# Reshaping a nanobody against a Champsocephalus BEN domain

The surface this nanobody covers is mostly helical, with short loops at its edges. It combines a serine-rich stretch near the N-terminus, a helix where hydrophobic side chains sit among lysines, and arginines on the flanks. The target is a BEN domain-containing protein from Champsocephalus, and the sequence may be just one domain of it.

Target: MCNGQTITSLEASVSHLAAGEKDLLEVVKILALKVFSTDELRTHSLTGKKTCKVTPGDPRPALDQARFQQLEQQVRKKCGVSHSTFMGKVQNLQKAMRKKSASE

Starting nanobody: QVQLQESGGGLVQAGGSLRLSCAASGSISSSYAMGWYRQAPGKQRELVAVINGDVTDYADSVKGRFTISRDNAKNTVYLQMDSLRPEDTAVYYCNAQLPSSISVEYWGQGTQVTVSS

Modelled complex:
């Protein structure tokens, strides 16, 4: 039997926000703060630089992909947006957090 | 392995203030995302405030009235609630979530806050 009795903190964190795209950026911000540390959000890439032709060097670490998938799952469940729309908002969040850290 | 204990709830008149505390037992580090949630009878549990590292966020309904803070030396998270309104009446829960494993989270037992008009 599927157990839907207990609301997770992820669901509870956005229950006060609108479904759909109206509050999308705030949903992304709150849930990312529940899933990742602020250091991870500021220093990691979304997917990493894994390709068939891996360039030698210092690839930036990617966010943990299992947690990232859970973040996407919750955002898209709440807001009903595409993968590409979700990715764009997370990139915008990362830019905003890096800008804030630099000004401190 | 981690237990959270809320305190500081009670009955207060509208316009009043309360300070909630959430003491954590066990090894809680500053890397945990901590938060306060509330649930009124017949309603869904909802976010009040979250603190993760140097970043805080609040539900719009409490911005400017509530302040979340954290004392890592005491392993305690606080919620200062000012200008209380009857609609703030709820059971308030503390939550700790480990970002490295989001299935690792802990809830406190809750503390009742009742705001009379």
């Amino acid at each position: 039997m599927c157990n839907g009795q207990t609301i997770t903190s992820l669901e509870a964190s956005v229950s006060h926000l609108a479904a759909g795209e109206k509050d999308l950026l705030e949903v992304v911000k709150i849930l990312a703060l529940k899933v990742f540390s602020t250091d991870e959000l500021r220093t990691h890439s979304l997917t990493g630089k894994k390709t068939c032709k891996v360039t030698p060097g210092d690839p930036r670490p990617a966010l943990d992909q299992a947690r990232f998938q859970q973040l996407e799952q919750q955002v898209r469940k709440k807001c009903g947006v595409s993968h590409s729309t979700f990715m764009g908002k997370v990139q915008n969040l990362q830019k905003a957090m890096r800008k804030k850290s630099a000004s401190e | 392995q981690v237990q959270l204990q809320e305190s500081g709830g009670g009955l207060v008149q509208a316009g009043g203030s309360l300070r909630l505390s959430c003491a954590a037992s066990g090894s809680i580090s500053s890397s945990y995302a901590m938060g306060w949630y509330r649930q009124a009878p017949g309603k869904q549990r909802e976010l009040v405030a979250v603190i993760n590292g140097d970043v805080t966020d609040y539900a719009d309904s409490v911005k400017g009235r509530f302040t979340i803070s954290r004392d890592n030396a005491k392993n305690t998270v606080y919620l200062q609630m000012d200008s209380l309104r009857p609609e703030d009446t709820a059971v308030y829960y503390c939550n700790a979530q480990l970002p490295s494993s989001i299935s690792v989270e802990y809830w406190g037992q809750g503390t009742q806050v009742t705001v009379s008009s």

Numbering runs sequentially along each chain rather than following an antibody scheme, and every change is in the binder. All structures and outcomes here are computed, and none comes from an experiment.

## Round 1

D57K, A59L and I102K together are predicted to diminish binding sharply. Binder D57, in CDR2, lies against target K29 and near the like-charged E26, while A59 grazes target H16. In CDR3, I102 rests on target V35, R67 and Q70, so a lysine there may be repelled by the arginine. The variant has no reliable placement to check this against.

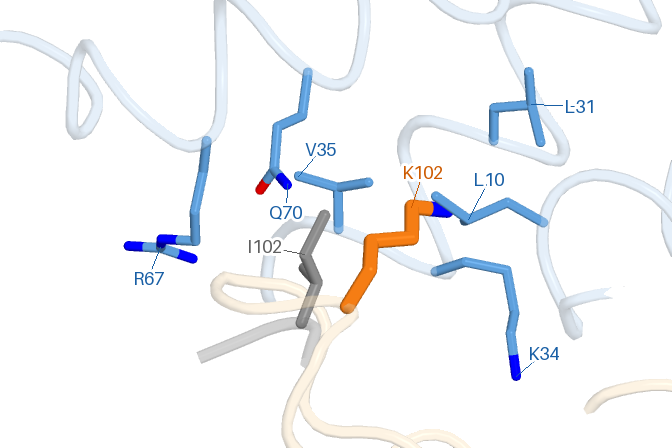
I102K overlaid on the earlier pose near target V35, R67 and Q70, with the old side chain gray, the new one orange and target residues blue. Here and below, any dashes link polar atoms that lie close in one sampled model; the text follows the consensus of the predictions, so the two can differ.

## Round 2

With N95T alone, predicted binding is far weaker. The CDR3 asparagine hydrogen-bonds to target K34, and without it no dependable pose emerges. Threonine is also polar, but it is shorter and branched, which suggests that the amide's reach and geometry matter.

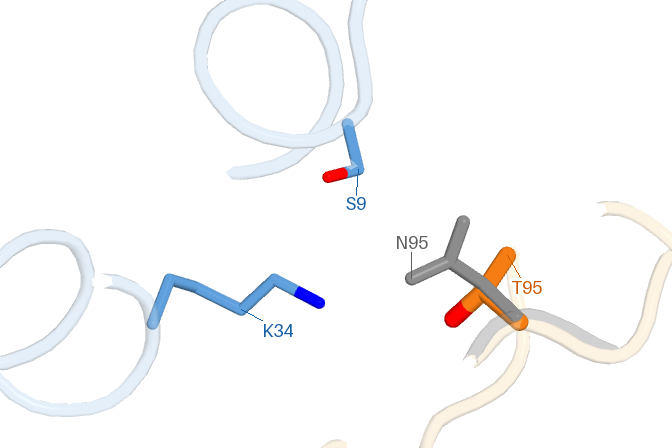
N95T superposed on the earlier pose, beside target S9 and K34.

## Round 3

A33D, D57W and N95Y send computed binding steeply down. Binder A33, in CDR1, only brushes target L33 and K34. The complex is too uncertain to interpret, but losing the amide at 95 could be explanation enough, given round 2.

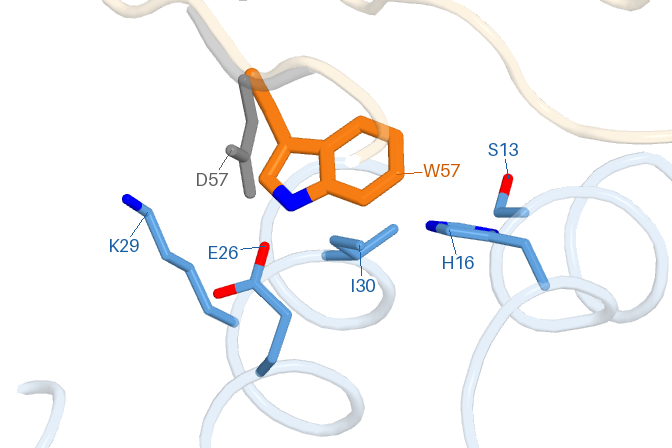
D57W placed on the earlier pose, near target E26, K29 and I30.

## Round 4

Q97W is predicted to diminish binding. The CDR3 glutamine lies against target K34, whereas the tryptophan variant has no well-defined position. An indole may be too bulky for the space beside that lysine.

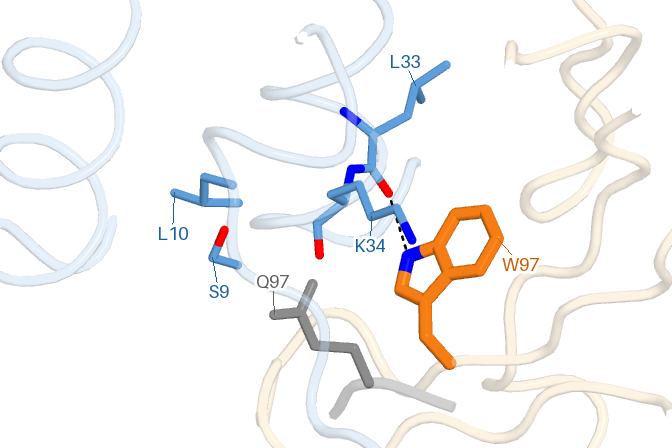
Q97W with target S9, L10, L33 and K34.

## Round 5

S100T leaves predicted binding essentially unchanged. Both side chains only skim target R67, so the extra methyl group on CDR3 seems to find little to do.

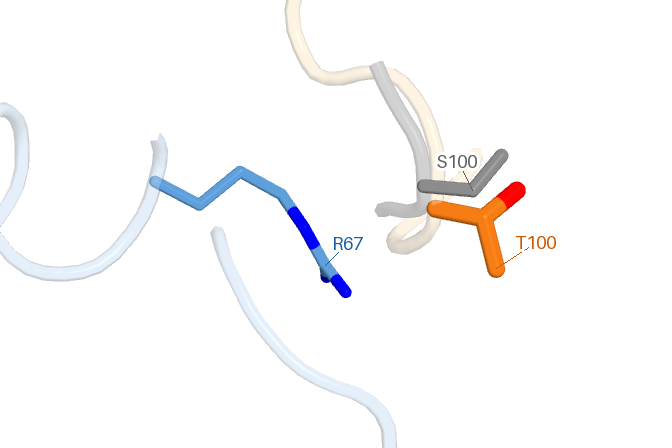
S100T next to target R67.

## Round 6

Computed binding goes down heavily with D54T, D57E and S101P. Binder D54 forms a salt bridge with target R42 that threonine cannot replace. S101 hardly reaches target R67, but proline could constrain the CDR3 backbone. With no trustworthy pose, both explanations remain open.

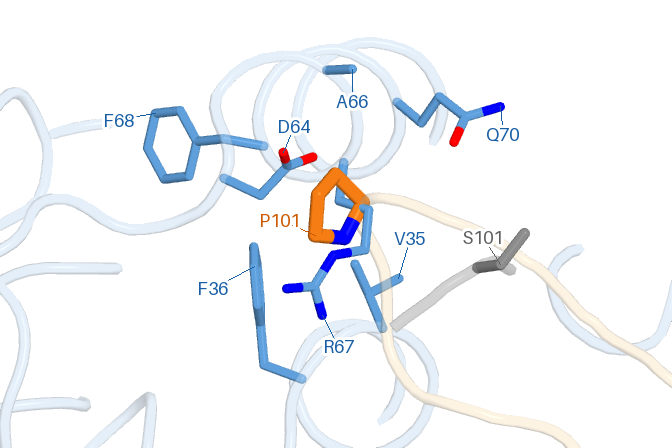
S101P overlaid on the earlier pose, near target V35, F36 and R67.

## Round 7

For N52G, V55L and P99E, predicted binding is much weaker. Binder N52 hydrogen-bonds to the backbone of target L33 and F36, V55 nestles against target L33 and T38, and P99 sits on target F36. Glycine cannot supply those side-chain bonds, though all three changes disturb existing contacts and the variant's placement is uncertain.

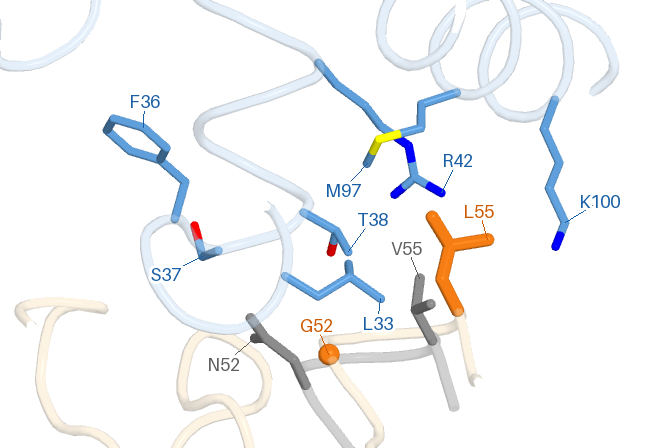
V55L and N52G with target L33, F36, T38 and R42.

## Round 8

A33Y, S100R and E105Y are predicted to diminish binding greatly. Binder E105 hydrogen-bonds to target S9, and the other two positions make only glancing contact. Tyrosine at 33 might crowd target L33 and K34, and arginine at 100 might repel target R67, but no firm pose is available to tell.

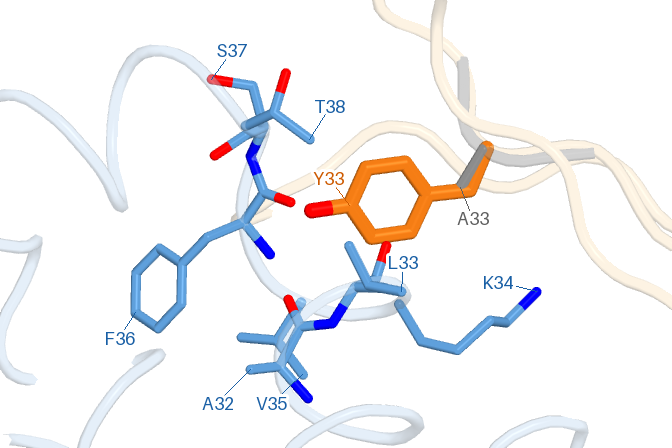
A33Y set onto the earlier pose, beside target L33 and K34.

## Round 9

With N52D, D57Q and S100I, computed binding goes far down. The variant finds no convincing placement. One plausible cause is that aspartate keeps the shape of binder N52 but cannot donate hydrogen bonds to the target's backbone carbonyls.

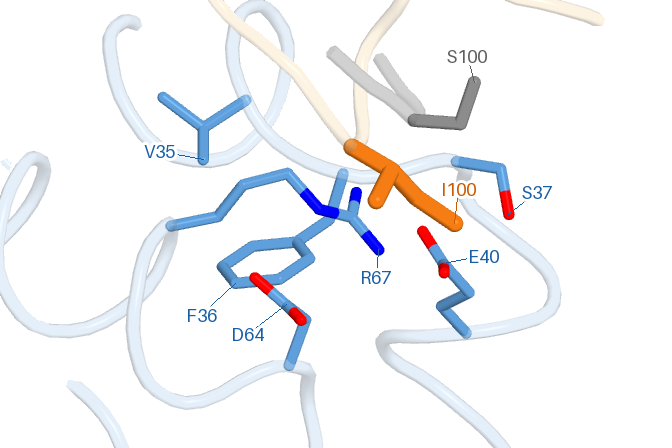
S100I superposed on the earlier pose, near target S37, E40 and R67.

## Round 10

V50N, S100N and E105Y make predicted binding much weaker. Binder V50, in CDR2, lightly touches target K34, and the carboxylate that bonds to target S9 is removed again. E105Y has now featured in two large losses, neither with a dependable pose, but never on its own.

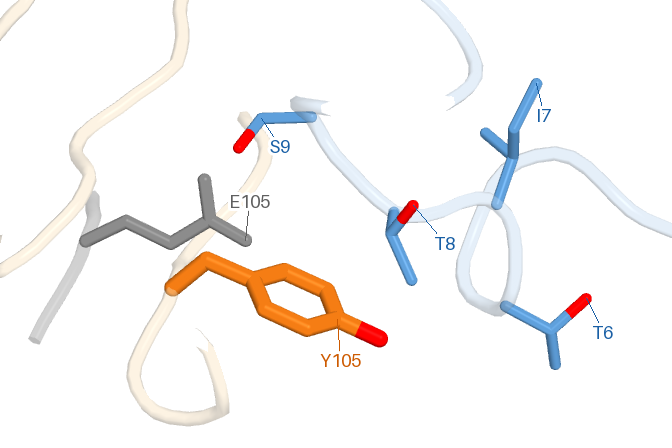
E105Y with target T6, I7, T8 and S9.

## Round 11

D57E leaves computed binding about level. The longer side chain reaches target L33 and gains a salt bridge with target K29, yet stays close to target E26. Attraction and repulsion may roughly cancel, and the starting design remains the incumbent.

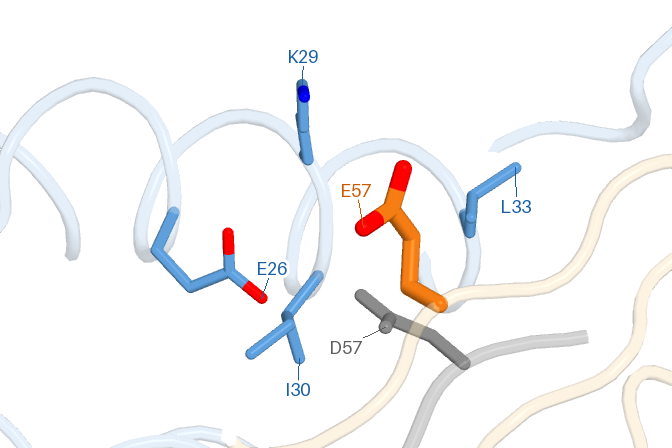
D57E among target E26, K29, I30 and L33.

## Round 12

A33V is predicted to boost binding. Valine grazes target L33 and K34 much as alanine does, so its own contacts do not explain the gain. Elsewhere, binder R45 now meets target A12 and binder Q97 bonds to the backbone of target K34, hinting at a subtle reseating. This variant becomes the incumbent.

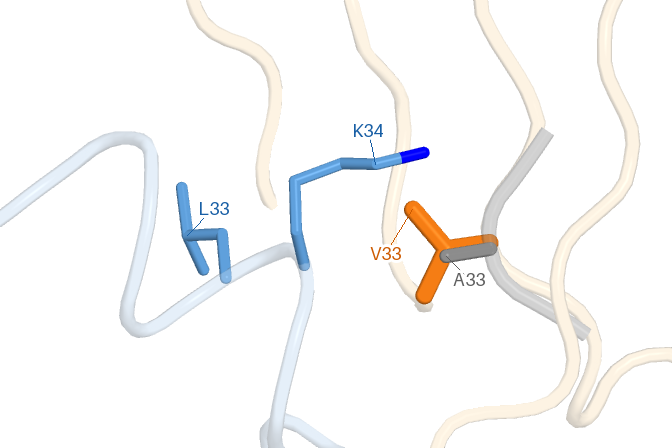
A33V beside target L33 and K34.

## Round 13

Against the new incumbent, N52K, N95W and S100F give far weaker predicted binding. Both binder asparagines, which anchor to the target backbone and to target K34, give way to much larger residues. The pose becomes unreliable, as in the earlier changes at either position.

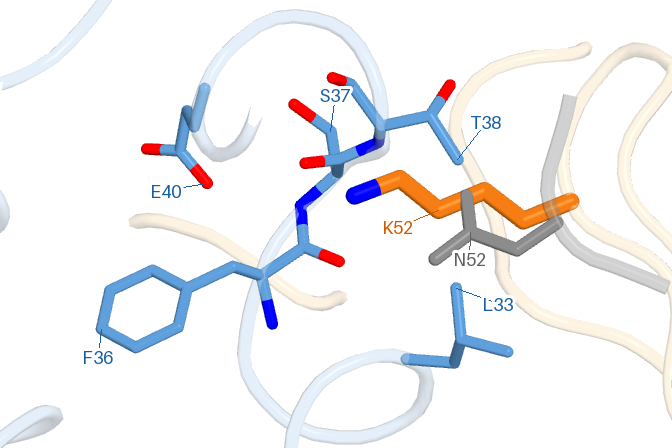
N52K overlaid on the earlier pose, near target L33, F36 and T38.

## Round 14

With D57L, Q97N and V104N, computed binding goes up. Leucine at 57 removes the charge near target E26 and lies along target K29, I30 and L33, a largely greasy patch that plausibly suits it. Asparagine at 97 keeps the bonds to the side chain and backbone of target K34, gives up one to target S9 and touches target I7. Position 104 has no lasting contact before or after.

Nearby, binder V50 closes onto target K34 and E105 onto target I7, while I102 slips off target Q70. No single change can be credited, and all three carry forward.

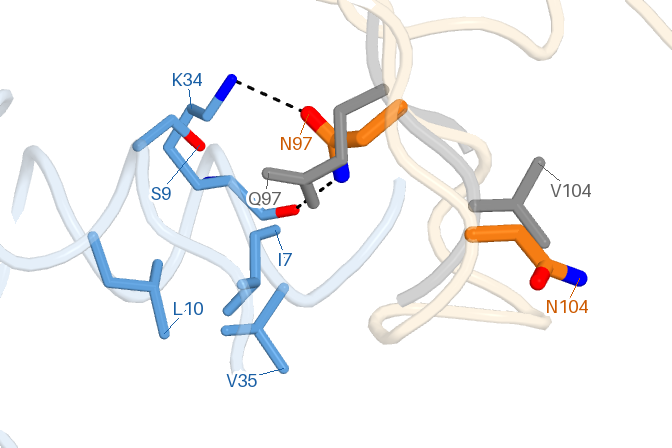
Q97N and V104N with target I7, S9, K34 and V35.

## Round 15

S101T, I102G and S103L leave predicted binding much the same. Binder I102 by now only skims the target, so glycine gives up little. Leucine at 103 reaches target I7, where serine merely brushed target Q5, and position 101 stays out of steady contact. The incumbent stands.

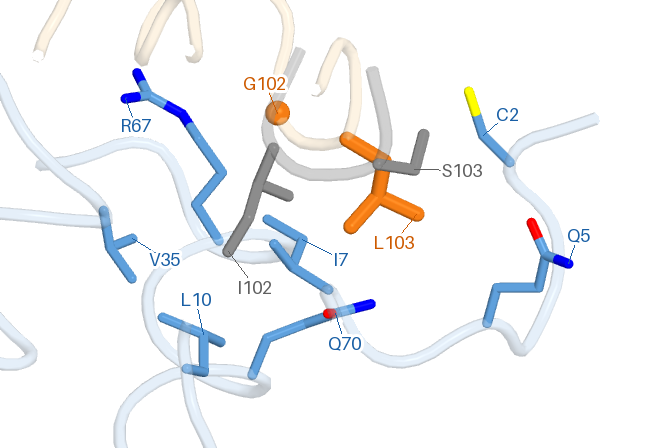
I102G and S103L near target Q5, I7 and R67.

## Round 16

Predicted binding is stronger with V50I, I102G and S103L. Isoleucine at 50 keeps the contact with target K34, and glycine at 102 makes no stable contact. This time binder L103 settles on target V35 and Q70, where I102 sat at the start. Binder N52 adds a bond to the backbone of target T38, although L57 leaves target L33.

Comparison with round 15 points to V50I, but S101T is also absent here, so the credit is uncertain. All three changes join the incumbent.

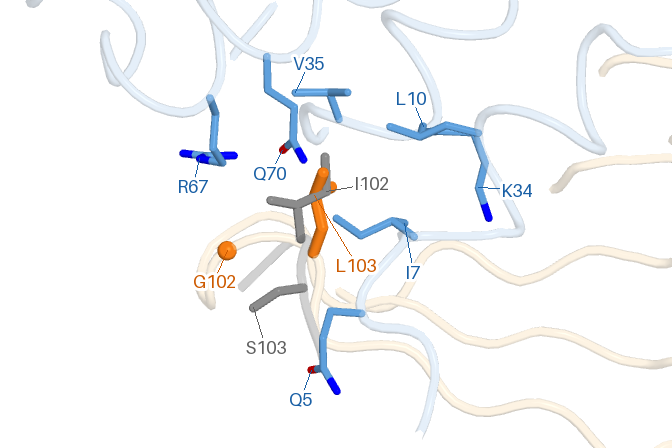
I102G and S103L with target I7, V35, R67 and Q70.

## Round 17

I50L, D54L and P99S are predicted to diminish binding. Leucine at 50 still meets target K34, but leucine at 54 forfeits the salt bridge with target R42. Serine at 99 keeps the backbone bond to target R67 while trading target V35 and F36 for S37. Binder N52 also loses its hold on target T38. Both CDR2 and CDR3 appear to loosen, and the incumbent stays.

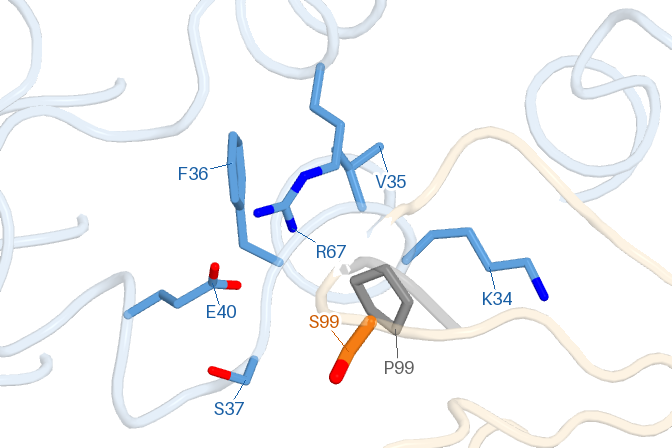
P99S near target V35, F36, S37 and R67.

## The best design

The round 16 design is the best overall, with a confidently modelled interface and far stronger predicted binding than the start. It carries A33V, V50I, D57L, Q97N, I102G, S103L and V104N.

Final nanobody: QVQLQESGGGLVQAGGSLRLSCAASGSISSSYVMGWYRQAPGKQRELVAIINGDVTLYADSVKGRFTISRDNAKNTVYLQMDSLRPEDTAVYYCNANLPSSGLNEYWGQGTQVTVSS

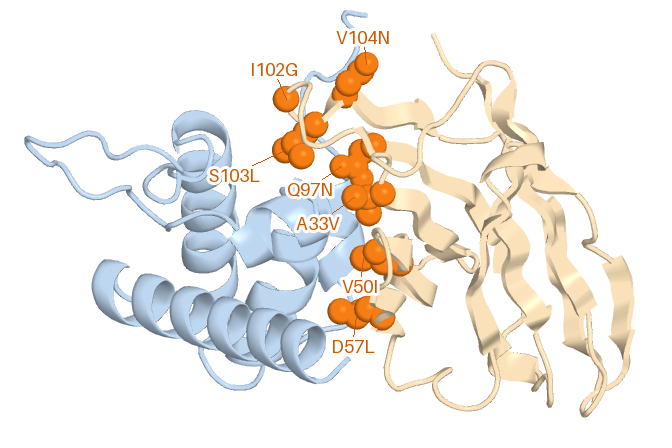
The final complex, with the target pale blue, the binder pale orange and side chains that differ from the start as orange spheres.

## What this target wants

The predictions favor a close polar fit around target K34, supplied by binder Y37, N95 and N97, with I50 alongside. The evidence is clearest for asparagine at 95. They also favor an amide at binder 52 for the target backbone at L33, F36 and T38, aspartate at 54 for target R42, and glutamate at 105 for target S9, though these were changed only in combination.

Aliphatic side chains suit the surrounding positions: valine at binder 33 and 55, leucine at 57 over target K29 and I30, and P99 and L103 around target V35. Framework residues Y37, R45, L47 and W107, never varied, cover the target's stretch from S9 to H16.

The predictions argue against replacing the anchoring asparagines or putting bulky aromatics beside target K34. A new salt bridge also appears to offer little when the same side chain remains next to a like charge.